Scientist: The target is a DUF59 domain-containing protein from Archaea.

Target sequence: MSARQRALQQRLAKRLRAWQDPHGGAPFVERVEQIDLGEEGQCRLTVRPSRPHCPCCLYDLEALRDALLSIRGVQSVELRVTGVPEPALWERALNPTA

Starting minibinder: NPLRNFTRRQRRERRNALAFVEAFLAERLGPRRARRLVRLLEPLLRDPRVLEEAVRDFDPFLGRRDPRAQRRFRAAAAA

Here is the predicted structure of the unmutated complex.
């Protein structure tokens, strides 16, 4: 992993640790299952929503995607979703180019 | 008909809830993104049990963020 990717990973991790879960409880970062970084700043984040059928989680992840896109060095953000009945529908809703 | 397992009351509840969610999201994300999210949320809510769970979870979320919105949501869901 390059120095640039390492710095980007640190900025992403800092933002994720500060992100508050929409339903309270454990920190949101504990529901982040994987972070994948491309060499050009492509970010793929794999997350498990705290409520698998709730519009609030859909809204929260959309807001998170925007926040991550604002981080210096991030070129794109793709959200992958686990722990829900129809992950593909969540991903279609959250990833407008997918 | 993708909603054939819904009662008439449940179809009304779904319509009202989706309209409310779109207004709520538009206020925070703008109308284009709100419409995009609601359009993709619609297939997620084609099961009456999923709709019921979503309404049950969305209510306390609103209460924490905007109690007036929570009251309006309850009124819309009851209509």

Colleague: The structures and binding effects here are model predictions, so experiments might show something different.

Scientist: What does Asp66Ser, in a binder loop, do?

Colleague: It is inferior by the score to the starting design, our template. The aspartate has no lasting target contact, yet with serine the binder cannot be placed reliably. The contacts don't explain why.

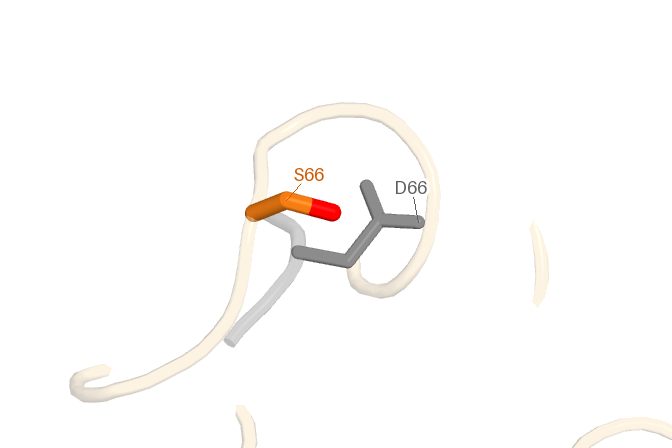
Asp66Ser is overlaid on the template's pose, old side chain gray and new orange, with no target residue (otherwise blue) near enough to draw. Dashes in these pictures mark polar contacts in a single prediction; only those that persist from model to model count as bonds in the text.

Scientist: And Glu27Arg, in the binder's first helix?

Colleague: Binding is less likely, by the model. This charge reversal also lies outside the steady contacts, so they offer no reason why the variant's placement becomes uncertain.

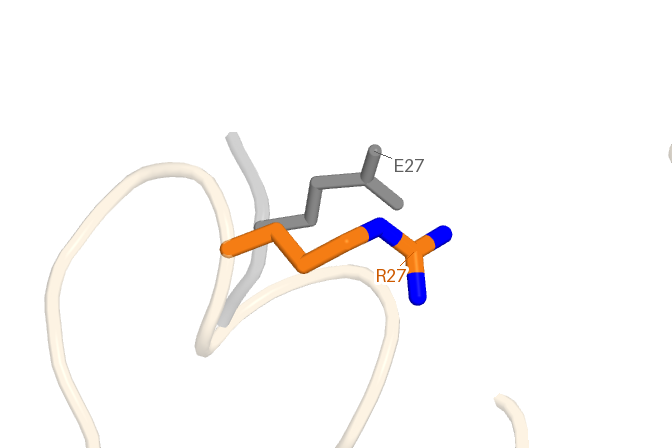
Glu27Arg is overlaid on the template's pose, with no target residue in drawing range.

Scientist: What about Leu37Met/Arg64Glu, in the second and third helices?

Colleague: The pair is inferior by the score. In the template, Leu37 rests against target Glu62 and Ala93, while Arg64 touches target His23 and hydrogen-bonds to the Pro22 backbone. Glutamate could not donate that bond, but with two edits and no dependable pose, neither can be singled out.

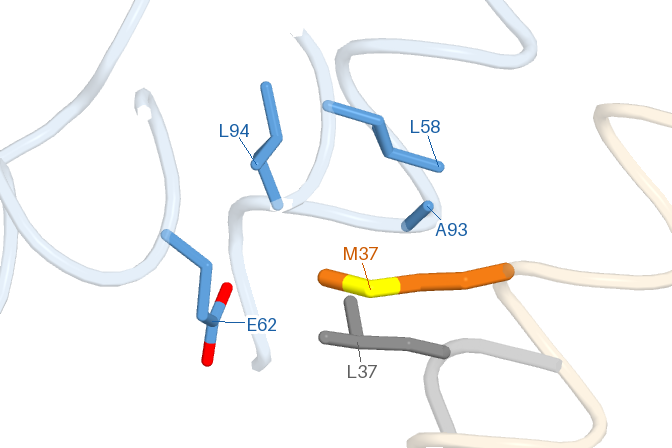
Leu37Met appears with target Leu58, Glu62, Ala93 and Leu94.

Scientist: How does Leu40Gln fare in the second helix?

Colleague: The modelled interface deteriorates. Leucine lies against target Arg92 and Ala93, whereas the glutamine variant has no trustworthy pose. A polar amide may suit this largely nonpolar patch poorly.

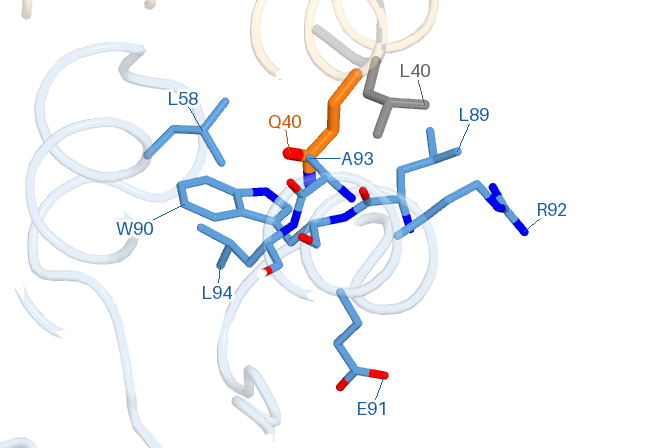
Leu40Gln is overlaid on the template's pose near target Leu58, Leu89, Trp90, Arg92 and Ala93.

Scientist: And Leu44Thr, one turn along?

Colleague: By the model, it is less likely to bind. Leucine only grazes target Leu89 and Trp90. Shorter, more polar threonine might cover them less well, though the variant's position is too uncertain to tell.

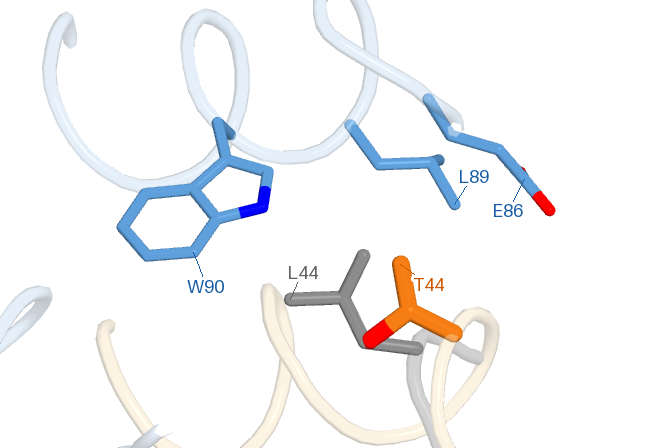
Leu44Thr is overlaid on the template's pose beside target Glu86, Leu89 and Trp90.

Scientist: What does Leu40Val do?

Colleague: The modelled interface improves greatly. Where leucine meets target Arg92 and Ala93, valine nestles against target Leu58, Leu89 and Trp90. Taken with the glutamine result, this suggests that a compact, nonpolar side chain fits that hydrophobic cluster. This variant becomes the template.

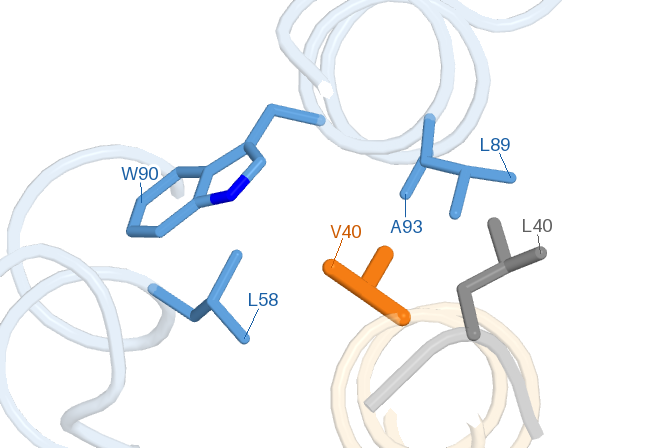
Leu40Val appears with target Leu58, Leu89, Trp90 and Ala93, the old binder overlaid on the new pose.

Scientist: What about Arg33Tyr, earlier in that helix?

Colleague: It is far inferior by the score. Arginine forms salt bridges with target Glu62 and Asp66. Neutral tyrosine cannot balance those acids, which may be why no reliable arrangement emerges.

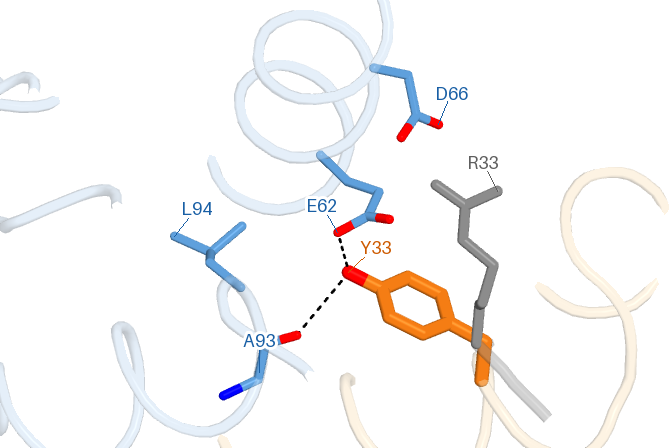
Arg33Tyr is shown with target Glu62, Asp66, Ala93 and Leu94.

Scientist: And Phe58Leu, in the third helix?

Colleague: Binding becomes much less likely, by the model. The ring covers target Cys54, Pro55 and Cys56; with leucine, the binder's placement is doubtful. Hydrophobicity alone seems insufficient, so the broad, flat shape may matter.

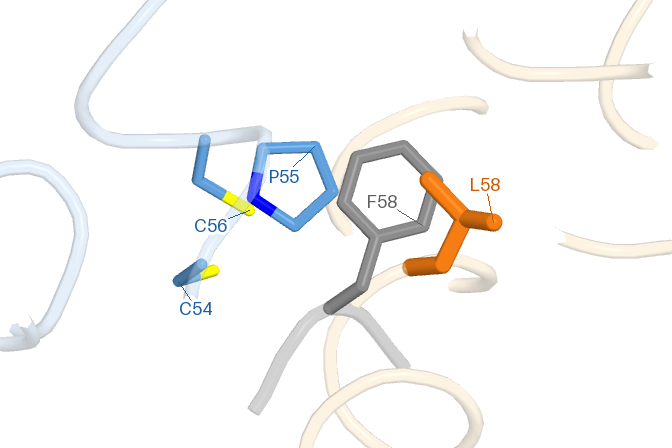
Phe58Leu is shown beside target Cys54, Pro55 and Cys56.

Scientist: How does Ala54Ile fare, one turn earlier?

Colleague: By the score, it is inferior. Alanine just brushes target His53 and Cys54, while isoleucine reaches target Pro55. Binder Glu53 gains a hydrogen bond to target His53 and binder Leu37 meets target Ala93, but binder Asp57 leaves target His23. These contacts don't readily explain the decline.

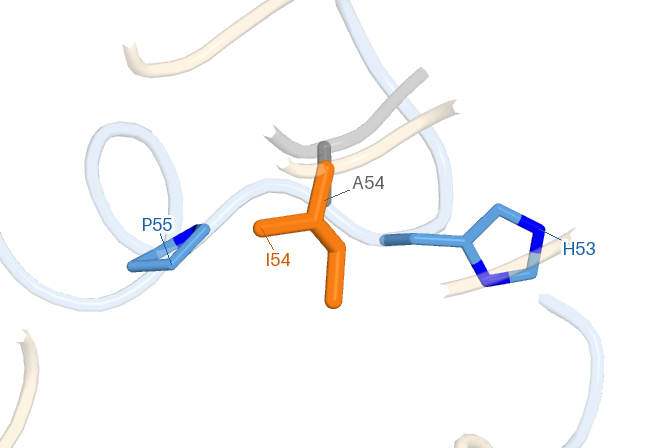
Ala54Ile appears with target His53 and Pro55.

Scientist: What happens with Phe58Asp?

Colleague: The modelled interface deteriorates sharply. The ring over target Cys54, Pro55 and Cys56 is gone, and no convincing pose remains. A small, charged carboxylate is probably costly to bury there.

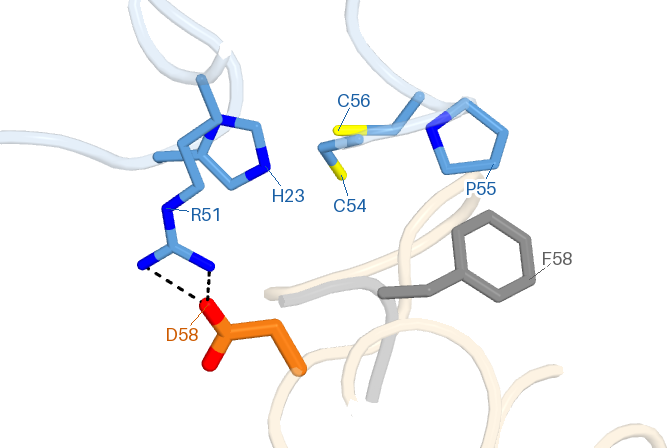
Phe58Asp is drawn with target His23, Arg51, Cys54, Pro55 and Cys56.

Scientist: And Pro43His, in the second helix?

Colleague: That variant is superior by the score. Proline touches only target Leu89; histidine keeps that contact and also lies against target Glu86, hydrogen-bonding to it. Binder Leu44 gains target His53, although binder Val40 loses target Trp90 and binder Phe58 loses target Cys54. The new bond may help, as may removing proline from a helix. The edit joins the template.

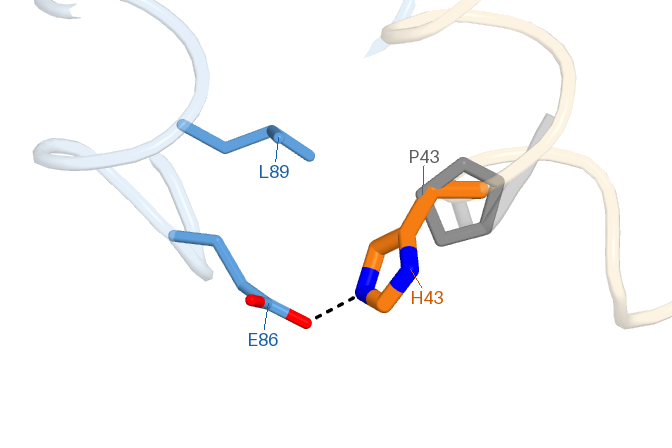
Pro43His is shown with target Glu86 and Leu89.

Scientist: What about Arg64Leu/Arg65Trp, in the third helix?

Colleague: It is much less likely to bind, by the model. Leu64 loses arginine's hydrogen bond to the target Pro22 backbone and its contact with target His23. Trp65 reaches target Tyr59 from a previously unengaged position, while binder Asp57 loses packing against target Arg51. The losses may outweigh the aromatic contact, but the edits' effects cannot be separated.

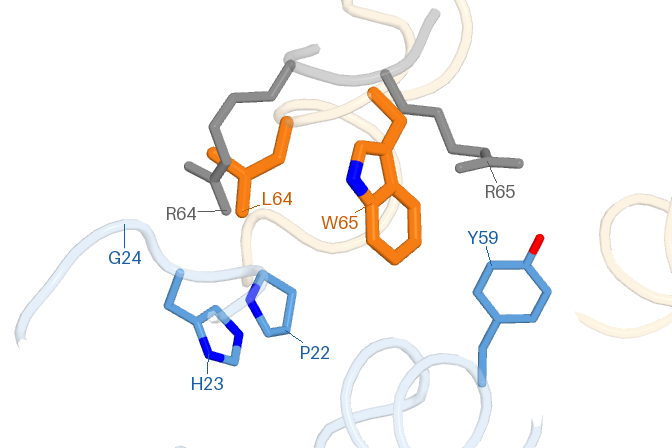
Arg64Leu/Arg65Trp appears with target Pro22, His23, Gly24 and Tyr59.

Scientist: And Leu25Met/Phe61Trp, in the first and third helices?

Colleague: This pair is more likely to bind, by the model. Met25 keeps leucine's contact with target Tyr59 and adds target Pro55. Trp61, like phenylalanine, meets target Pro22, Cys56 and Tyr59, while binder Phe58 loses target Cys56. A flexible chain and a larger ring may fill this nonpolar surface better, though neither earns separate credit. Both enter the template.

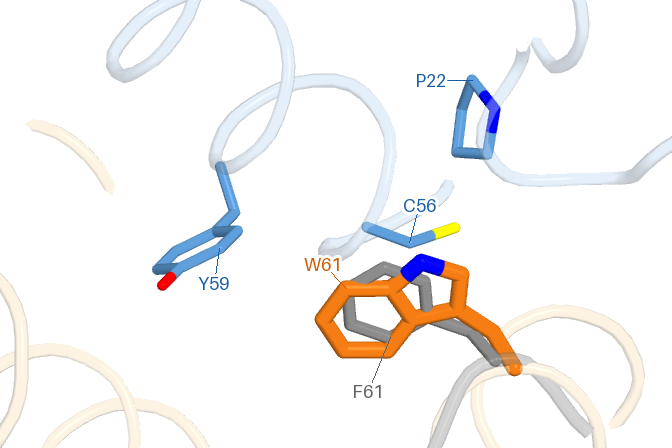
Phe61Trp is drawn with target Pro22, Cys56 and Tyr59.

Scientist: How does Arg36Met/Asp57Gln fare, in the second and third helices?

Colleague: The modelled interface deteriorates greatly. Met36 still touches target Ala93, but loses arginine's hydrogen bond to that backbone, its salt bridge to target Glu62 and its contact with target Pro96. Gln57 stays against target Arg51 and Cys54 without aspartate's salt bridge to the former. Binder Arg33 takes over the backbone bond but gives up its bridge to target Asp66. Lost charge pairing plausibly explains the combined result.

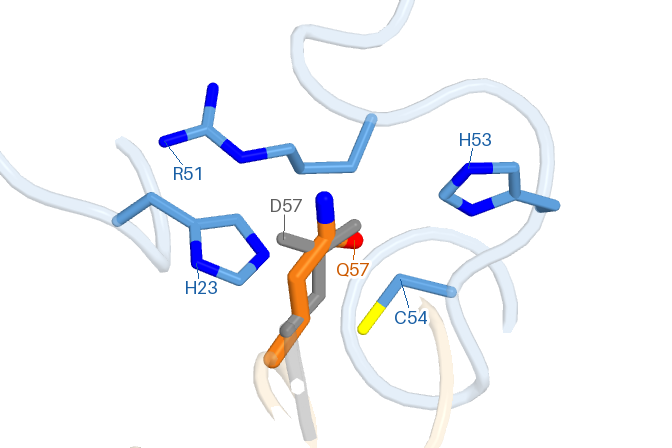
Asp57Gln appears with target His23, Arg51, His53 and Cys54.

Scientist: What does Phe58Leu do on the present template?

Colleague: It is inferior by the score, though by a smaller margin than before. Both side chains touch target Pro55, and binder Arg64 gains contact with target His23. The contacts leave the drop unexplained, though a flat ring may stack better on proline.

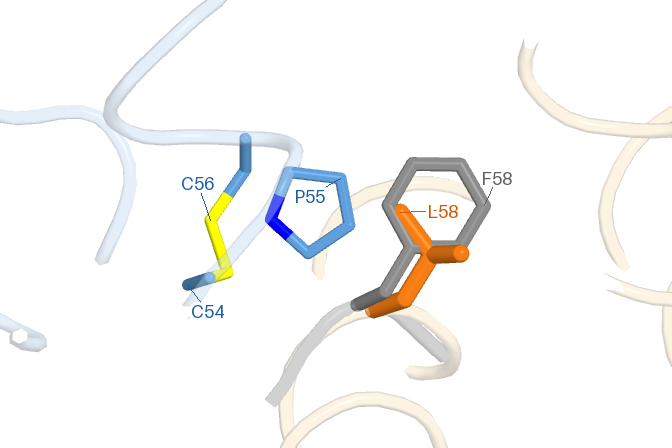
Phe58Leu is drawn with target Cys54, Pro55 and Cys56.

Scientist: And Phe58Lys?

Colleague: By the model, binding is far less likely. Lysine gives up target Pro55 without finding a stable partner, and the binder shifts. Binder Asp57 loses target Arg51 and Cys54; binder Asp59 pairs with that arginine instead, and binder Trp61 reaches target Pro55. This patch seems to tolerate neither charge.

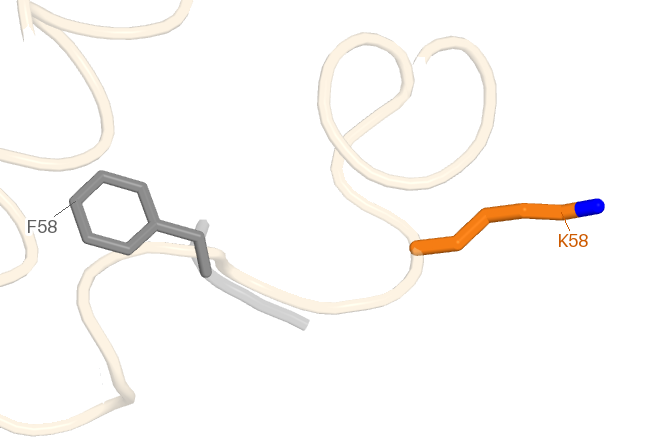
Phe58Lys is shown with the old binder overlaid on the new pose and no target residue close enough to draw.

Scientist: What about His43Lys/Phe58Arg?

Colleague: The variant is far inferior by the score. It replaces the histidine against target Glu86 and Leu89 and the ring on target Pro55, leaving the pose unresolved. That fits the other charged replacements of binder Phe58, but His43Lys may also contribute.

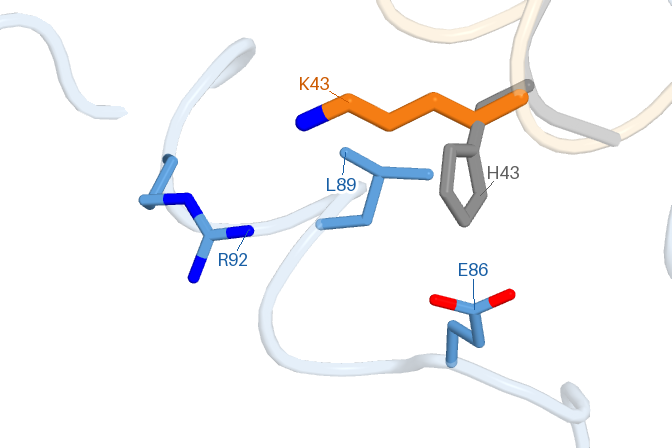
His43Lys is overlaid on the template's pose near target Glu86, Leu89 and Arg92.

Scientist: How does Ala54Met fare?

Colleague: It is about level by the score, so the template stays. Alanine skims target His53 and Pro55, while methionine settles against the proline. Binder Val40 trades target Leu89 for Trp90, and binder His43 loses its hydrogen bond to target Glu86. Gains and losses may cancel, with flexible methionine perhaps easier to accommodate than branched isoleucine.

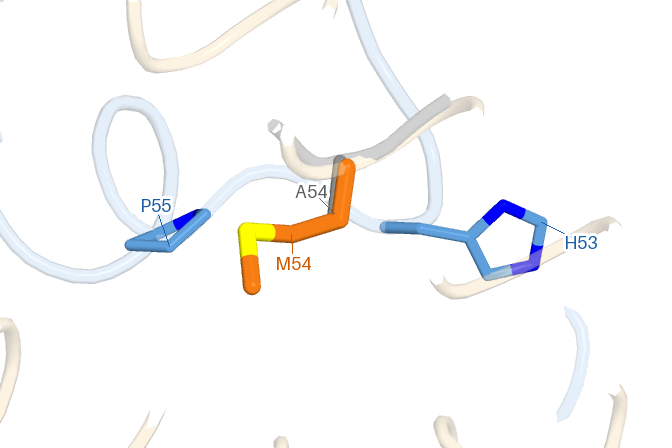
Ala54Met appears beside target His53 and Pro55.

Scientist: And Phe24Ile/Arg64Ala, in the first and third helices?

Colleague: The modelled interface deteriorates severely. Binder Phe24 lies against target Tyr59, and binder Arg64 hydrogen-bonds to the target Pro22 backbone. Neither smaller replacement holds a contact, probably for lack of reach, and either loss could matter.

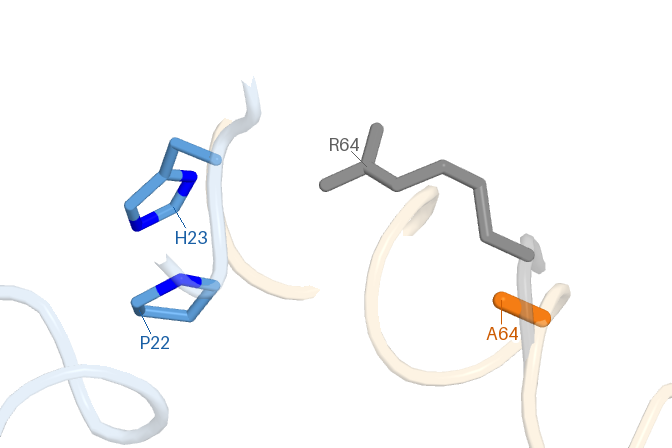
Arg64Ala is shown with target Pro22 and His23.

Scientist: Which design is best overall?

Colleague: The template carrying Leu25Met/Leu40Val/Pro43His/Phe61Trp. It is far superior to the start by the score, and its interface is predicted with confidence.

Its sequence: NPLRNFTRRQRRERRNALAFVEAFMAERLGPRRARRLVRVLEHLLRDPRVLEEAVRDFDPWLGRRDPRAQRRFRAAAAA

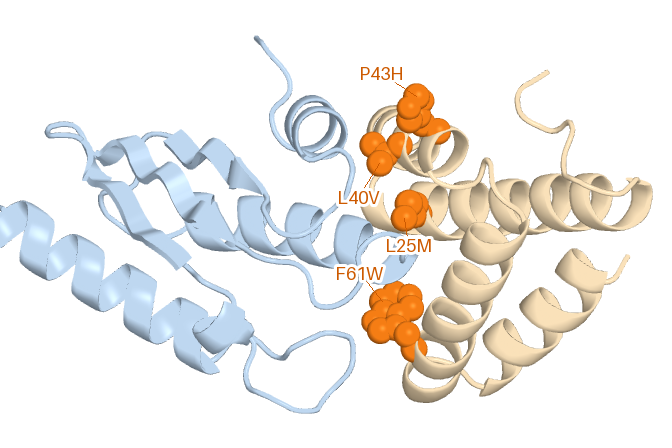
The whole complex shows the target pale blue, the binder pale orange and the side chains changed from the start as orange spheres.

Scientist: What does this target want from a binder?

Colleague: The predictions favor nonpolar cover over target Pro55, Cys56 and Tyr59, supplied by aromatic binder Phe24, Phe58 and Trp61 together with Met25. They also favor compact Val40 against target Leu58 and Leu89, and hydrogen-bonding His43 beside target Glu86.

Around that core, they favor matched charges: binder Arg33 and Arg36 at the target's Glu62 and Asp66 patch, and binder Asp57 at target Arg51. Binder Arg64 adds a hydrogen bond to the target backbone, although binder positions 36, 57 and 64 change only in paired edits.

On the binder, the predictions argue against leucine or a charge at position 58, glutamine at 40, threonine at 44, isoleucine at 54, and neutralizing the salt bridges. Extra contacts alone do not ensure a better modelled interface.